# An antibody Fv against an actinomycete response regulator

A tyrosine in a loop between helices is the landmark of this site. The target is a response regulator transcription factor from Actinomycetes, possibly just one domain of it.

Target: MAITSGYRRDPGPTPVAGGIHPRSDAEALTERELDGLRLIGRGATNTEIGQELYISEGTVKTHVGRIFSKLGLRDRAAAVVFAFDHGLVRPES

Starting Fv: VH: QVQLVQSGAEVRKPGASVTVSCKTSGYTFTSYSIVWVRQAPGQGLEWMGVINVKKNTKYFAQKFKGRVTLTRDTSTSTVFMELSSLRSDDTAIYYCARLTKIYYDGDPFFIIDFWGQGTLVTVSS VL: DIVMTQSPLSLPVTPGEAASISCRSSQSLVNSNGTTYLDWYLQKPGQSPQLLIYLLSNRYTGVPHRFSGSGSGTEFTLKISRVEAEDVGVYYCMQSLDLFTFGQGTKVEIK

Backbone model:
Amino acid sequence: MAITSGYRRDPGPTPVAGGIHPRSDAEALTERELDGLRLIGRGATNTEIGQELYISEGTVKTHVGRIFSKLGLRDRAAAVVFAFDHGLVRPES
Amino acid sequence: QVQLVQSGAEVRKPGASVTVSCKTSGYTFTSYSIVWVRQAPGQGLEWMGVINVKKNTKYFAQKFKGRVTLTRDTSTSTVFMELSSLRSDDTAIYYCARLTKIYYDGDPFFIIDFWGQGTLVTVSS
Amino acid sequence: DIVMTQSPLSLPVTPGEAASISCRSSQSLVNSNGTTYLDWYLQKPGQSPQLLIYLLSNRYTGVPHRFSGSGSGTEFTLKISRVEAEDVGVYYCMQSLDLFTFGQGTKVEIK
């Protein structure tokens, strides 16, 4: 009866090898973009992301834009929600 | 007074692994990252990877992913680079170097300001 | 990945004359704040590399004023206004916009 969020079988994504999107046809995130999304989900600023990943802040903005485009996210708040909903981050311990 | 002192030359056979150490002094070890750069005989510089000493996070050039391991020991202020599955074209001088954050117009940037003396690794059959 | 290409690869020079080394990147190295993430390194014979120029045109501590850097978003130049014998070695450009990538190097030698 209970529906597990992020793992449900509606036309949305599945966490198995089939990817998060119904089709992995959205350009999959690069390893660096995924690193950026995890940091966004932990509340990092663009400056903090750049320092952590050894990239310029301008490059961070480009990566963030690509993350949003590839995942269909409207803004940063949506990206934070996405990261938690898909198990990419957890409460910091 | 900042120094990065590397371990001595190594000889290995193909298929083996090698570890190069980089002992630092003259600065606060955990406040800086360390990069690794190699140089094959007669060739140019090739960046291999970086370790954030404080956070113990690492990033690598694509060419070296899966073969390079970076570790550090904060008690001895030492960073280690291990290269596995050695091939003859891994013969090179391996450098560690300090990555320093500087600010320009309020924005942070990274430069490589101090280098170790280099460690020759020879891979021969 | 950002590709860095240097020319020439070998540059014989006469002491007292000017020298010019070119570097090109596969994409713009200009950040949104207008800063260009291009550095220059010198490796003298038998030595470890040393930083000369950071962020396009800034001389590192102790670097003589005869060294200058300039360029655009994808094309960069290191100039040595009057080459001295101690300037021999291999010069590398490096991008630091996204991780780190060196050019192939330019070997400067006295002819």

All structures and outcomes here are computed, and none has been tested experimentally. Numbering is sequential along each chain, and binder residues carry a VH or VL prefix. Each mutant is compared with the template, the best design so far.

The tyrosine is target Y54, followed in its loop by I55 and S56. At the start, both antibody chains surround it, while VH K55, VH K65 and VL D98 form salt bridges with target E52, E31 and R32, respectively.

## The target loop and its approaches

The first mutant combines VH Y59->I in CDR-H2 with VH P108->H in CDR-H3. The tyrosine rests against target L53 and Y54, and the proline against target Q51. The predicted effect on binding is negative. The model cannot place this mutant reliably, so its contacts offer no explanation.

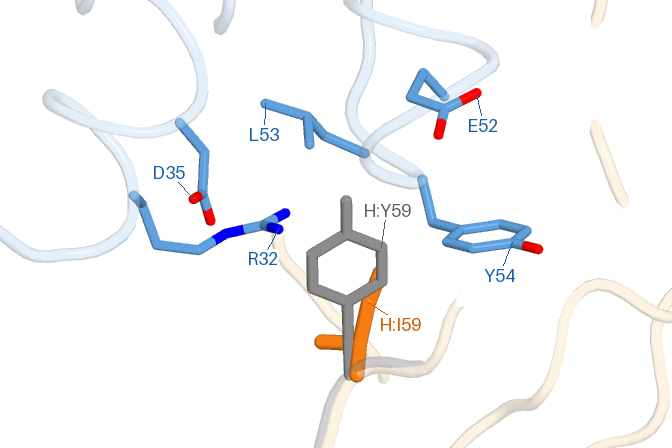
VH Y59->I near target L53 and Y54, with the old side chain gray, the new one orange and target residues blue. Dashes in these pictures mark polar contacts in a single prediction; the text goes by what most predictions agree on, which may be fewer bonds.

VH P108->H is next paired with VL S32->G, which removes a CDR-L1 serine that grazes target G58. The pair appears to improve predicted binding and becomes the template. The histidine lies against target G50, Q51 and S56 and hydrogen-bonds to the I55 backbone, while VH D107 gains contacts with target S56 and E57. Histidine offers polar groups that proline lacks, and glycine may relax CDR-L1, but their contributions cannot be separated.

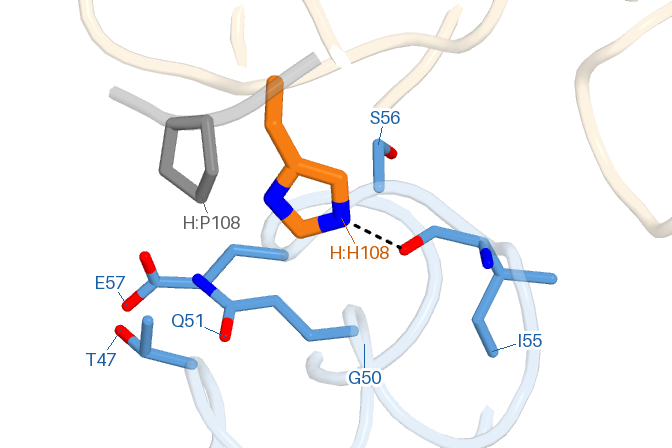
VH P108->H beside target G50, Q51, I55 and S56.

VH V50->P replaces a valine touching target Y54, and the accompanying VL N33->Q changes a residue with no stable contact. This mutant is predicted to engage the target far less strongly than the template. The proline still touches the ring and the glutamine stays free, but VH T57 loses its hydrogen bond to target E52. Proline may distort the strand leading into CDR-H2.

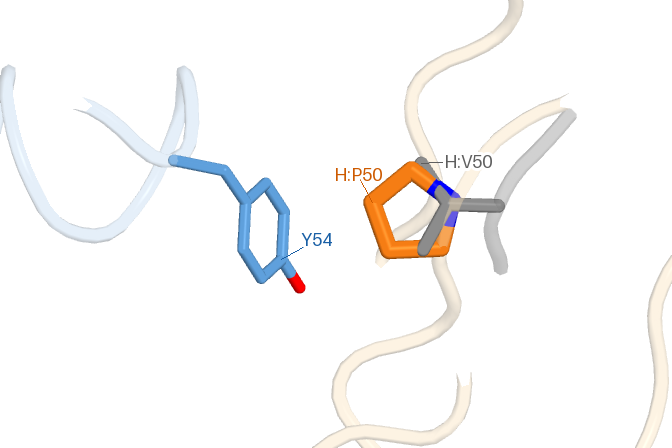
VH V50->P beside target Y54.

VH T57->P removes that hydrogen-bonding threonine directly. The computed consequence for complex formation is a large loss. No reliable placement emerges; the missing hydroxyl or a constrained CDR-H2 backbone could be responsible.

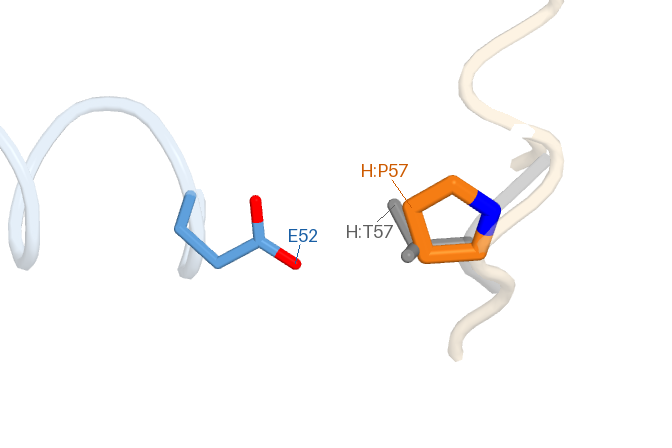
VH T57->P near target E52.

VH F110->I replaces a CDR-H3 phenylalanine lying against target Y54. The predicted effect is strongly negative. The complex is again too uncertain to read, though a branched aliphatic side chain is plausibly a poor substitute for a ring here.

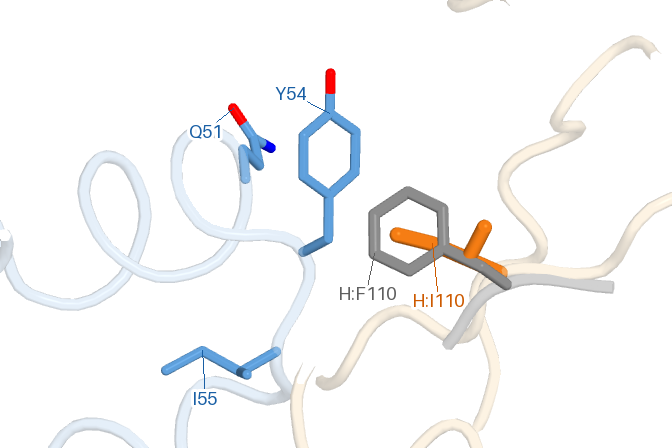
VH F110->I near target Q51, Y54 and I55.

## Around target S56

VL Y37->V shrinks a CDR-L1 tyrosine that contacts target S56. It appears to improve binding in the model and joins the template. The valine makes no lasting contact, but VH F109 now meets target S56, VH F110 reaches I55, and VL G32 forms a backbone hydrogen bond with G58. Removing bulk probably lets the neighboring loops settle closer. The bond from VH T57 to target E52 disappears, so it is evidently dispensable.

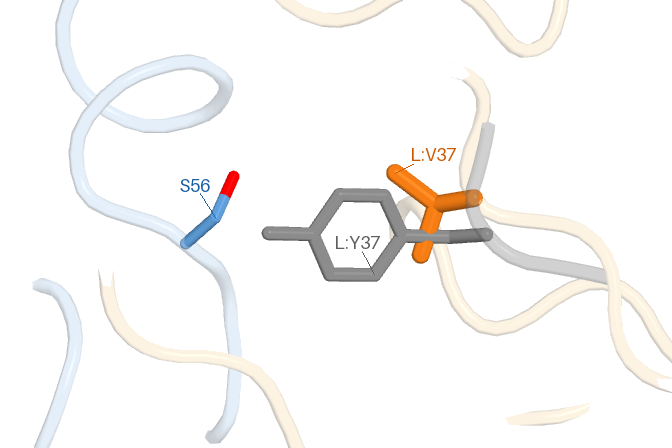
VL Y37->V near target S56.

VH F109->P and VH F110->Y alter the rings touching target S56 and target Y54 and I55, respectively. The mutant is expected to bind far less strongly than the template. Both new residues keep those partners, but VH S33 loses its hydrogen bond to target Y54, and VH D107 loses packing with S56 and E57. Either mutation could reshape CDR-H3.

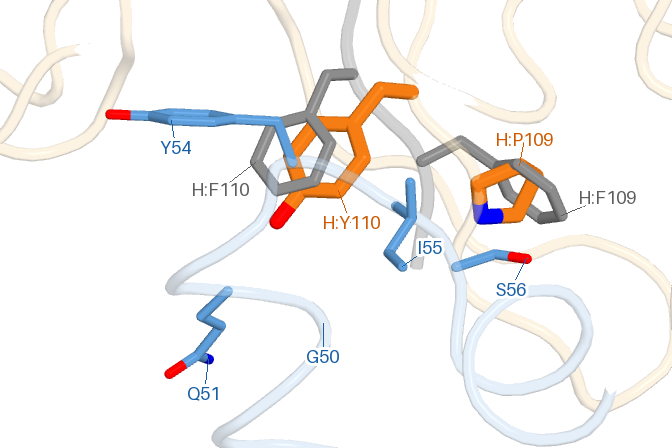
VH F109->P and VH F110->Y beside target Y54, I55 and S56.

VH F109->Q replaces the same ring at target S56, together with VL D98->N in CDR-L3. The aspartate pairs with target R32, touches I55 and hydrogen-bonds to H63. For complex formation, the prediction is a large loss. The glutamine hydrogen-bonds to target S56, but the asparagine only rests against H63. A new polar bond apparently cannot offset giving up both ring and charge.

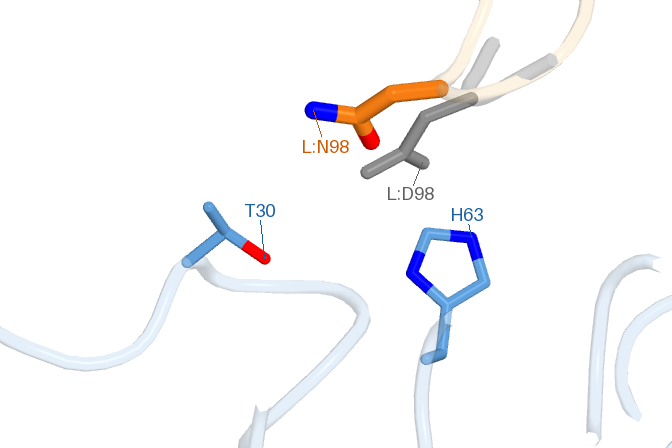
VL D98->N near target T30 and H63.

## The pocket for target Y54

VH L99->E and VH Y103->K change a leucine against target Y54 and a tyrosine that brushes target Q51. Their modelled effect on binding is strongly negative. The glutamate hardly reaches the ring, the lysine finds no stable partner, and VH H108 loses contacts along the target loop. Burying a charge beside the ring is a likely cost, although the lysine may contribute.

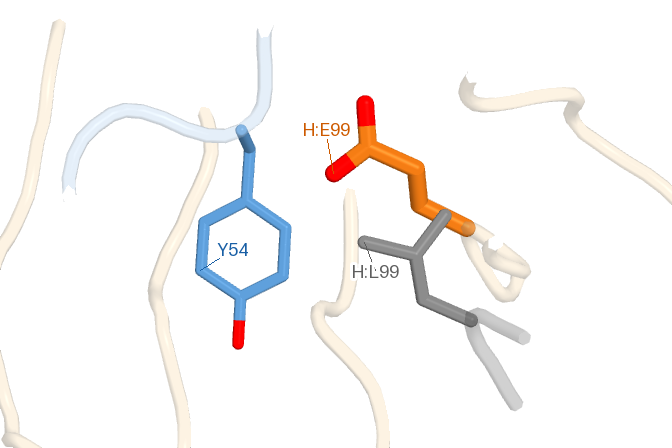
VH L99->E beside target Y54.

VH S33->L replaces the CDR-H1 serine that both touches and hydrogen-bonds to target Y54. It appears to impair predicted binding severely. Leucine keeps the contact without the hydrogen bond, and VH N52 and VH L99 lose their own interactions with the tyrosine. This corner probably needs a small polar side chain.

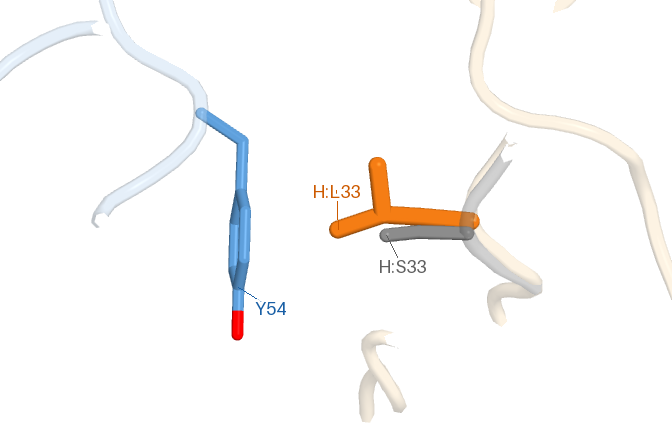
VH S33->L beside target Y54.

## The flanking helices and neighboring loops

VL N33 now touches target G58 and hydrogen-bonds to K61, while VL L99 leans on target R32. The mutant carrying VL N33->V and VL L99->E is predicted to engage the target far less strongly. Valine loses the hydrogen bond, and glutamate touches the arginine without forming a salt bridge. The mutant thus seems to give up a polar contact and add a poorly compensated charge.

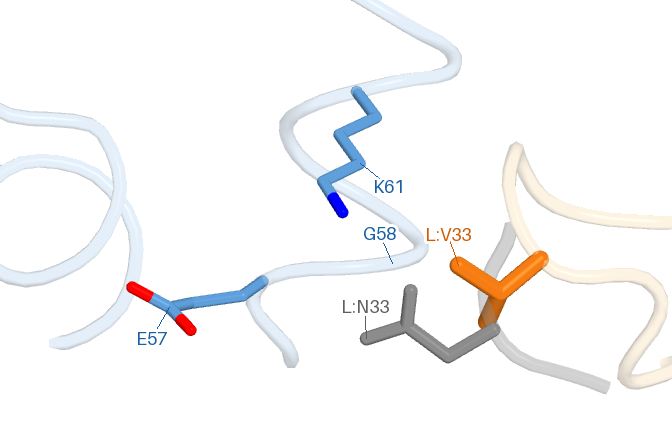
VL N33->V near target E57, G58 and K61.

VH F109->Y adds a hydroxyl to the ring at target S56, while VL G32->R replaces the glycine whose backbone bonds to target G58. The computed consequence is a loss of binding. The tyrosine retains its contact, and the arginine stretches over target G58, K61 and T62 without the backbone bond. VH H108 also loses contacts, possibly reflecting a shift caused by either mutation.

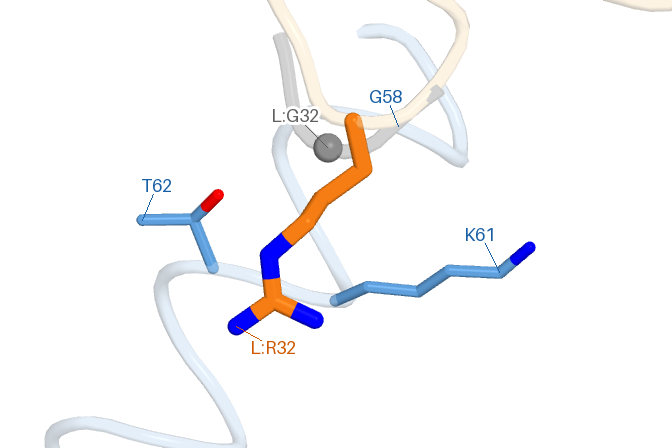
VL G32->R beside target G58, K61 and T62.

VL G32->K changes that glycine at target G58 alone. Its predicted effect is about neutral, and the template stays. Lysine preserves the backbone bond and lies against target G58 and K61. There seems to be room for a long side chain here, but little reward.

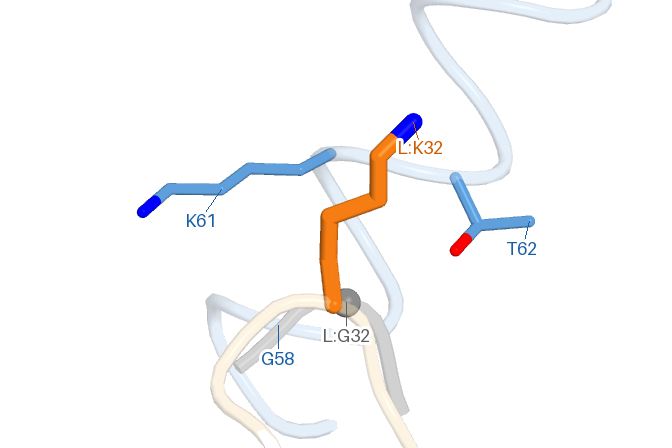
VL G32->K beside target G58, K61 and T62.

VL D98->S removes the carboxylate serving target R32 and H63. It appears to impair binding in the model. Serine only grazes target R32 and I55, losing both salt bridge and hydrogen bond. As with the earlier asparagine, the result suggests that negative charge matters here.

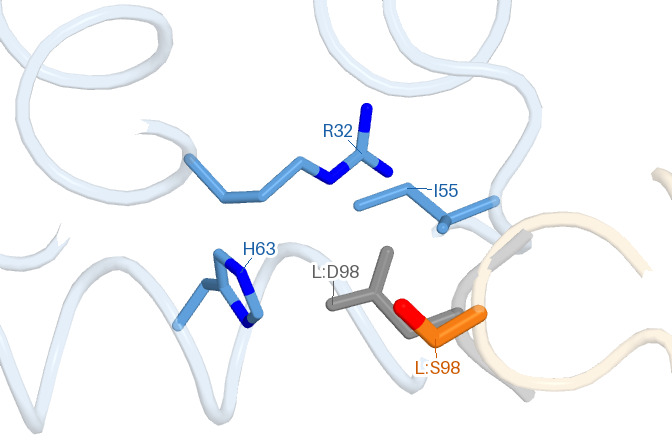
VL D98->S near target R32, I55 and H63.

VL L99->W enlarges the leucine next to target R32. This mutant is expected to bind less strongly than the template. Tryptophan additionally reaches target L53 and Y54, but VH Y59 and VH N52 lose contacts with Y54. The larger ring probably crowds the existing pocket.

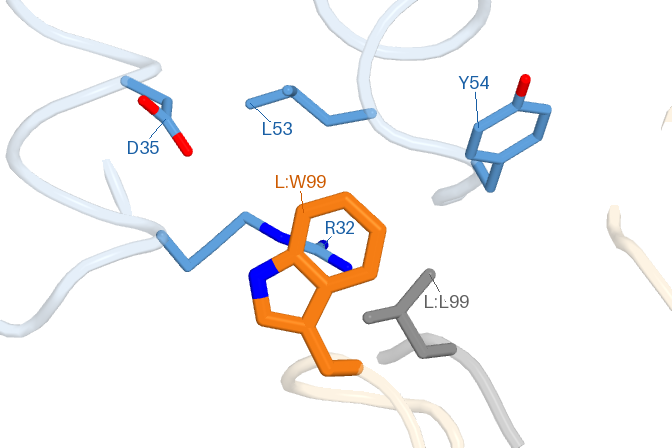
VL L99->W among target R32, D35, L53 and Y54.

VH F109->L changes the ring at target S56 on its own. The predicted consequence is a large loss. Leucine still touches the serine, yet VH D107 loses packing and VH S33 loses its bond to target Y54. Together with the other substitutions here, this suggests that phenylalanine supports CDR-H3 in a way that hydrophobicity alone cannot.

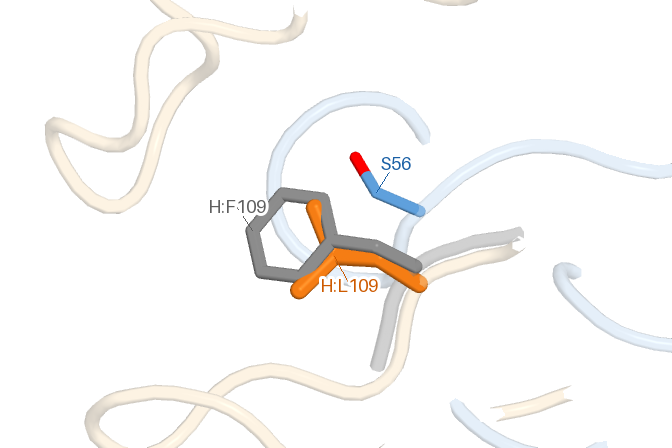
VH F109->L beside target S56.

## The whole interface

The best design carries VH P108->H, VL S32->G and VL Y37->V. It is predicted to bind far better than the starting Fv, with moderate confidence in the modelled interface.

Final Fv: VH: QVQLVQSGAEVRKPGASVTVSCKTSGYTFTSYSIVWVRQAPGQGLEWMGVINVKKNTKYFAQKFKGRVTLTRDTSTSTVFMELSSLRSDDTAIYYCARLTKIYYDGDHFFIIDFWGQGTLVTVSS VL: DIVMTQSPLSLPVTPGEAASISCRSSQSLVNGNGTTVLDWYLQKPGQSPQLLIYLLSNRYTGVPHRFSGSGSGTEFTLKISRVEAEDVGVYYCMQSLDLFTFGQGTKVEIK

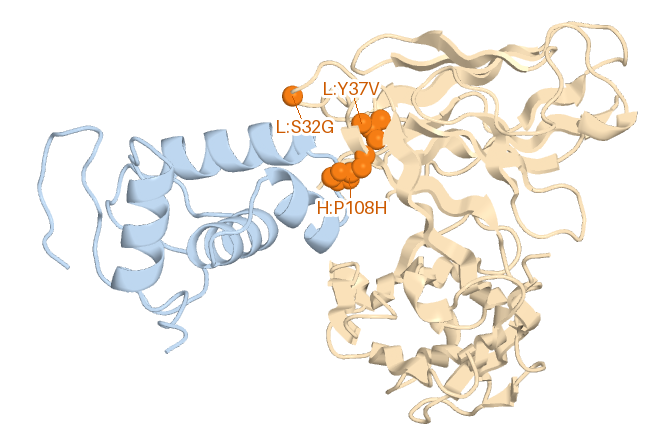
The final complex, with the target pale blue, the binder pale orange and the mutated side chains as orange spheres.

The predictions favor enclosing target Y54 with a small hydrogen-bonding residue at VH 33, aliphatic residues at VH 50 and 99, and aromatic rings at VH 59 and 110. Along target I55 to G58, they favor phenylalanine at VH 109, a small residue at VL 37, and histidine at VH 108 together with glycine at VL 32, where lysine is also tolerated. Target R32 and H63 suit an aspartate at VL 98, with a moderately sized hydrophobic neighbor at VL 99.

They disfavor extra bulk or charge in the tyrosine pocket, proline in CDR-H2, and aliphatic replacements for the CDR-H3 phenylalanines. Several of these preferences rest on paired mutations and remain tentative.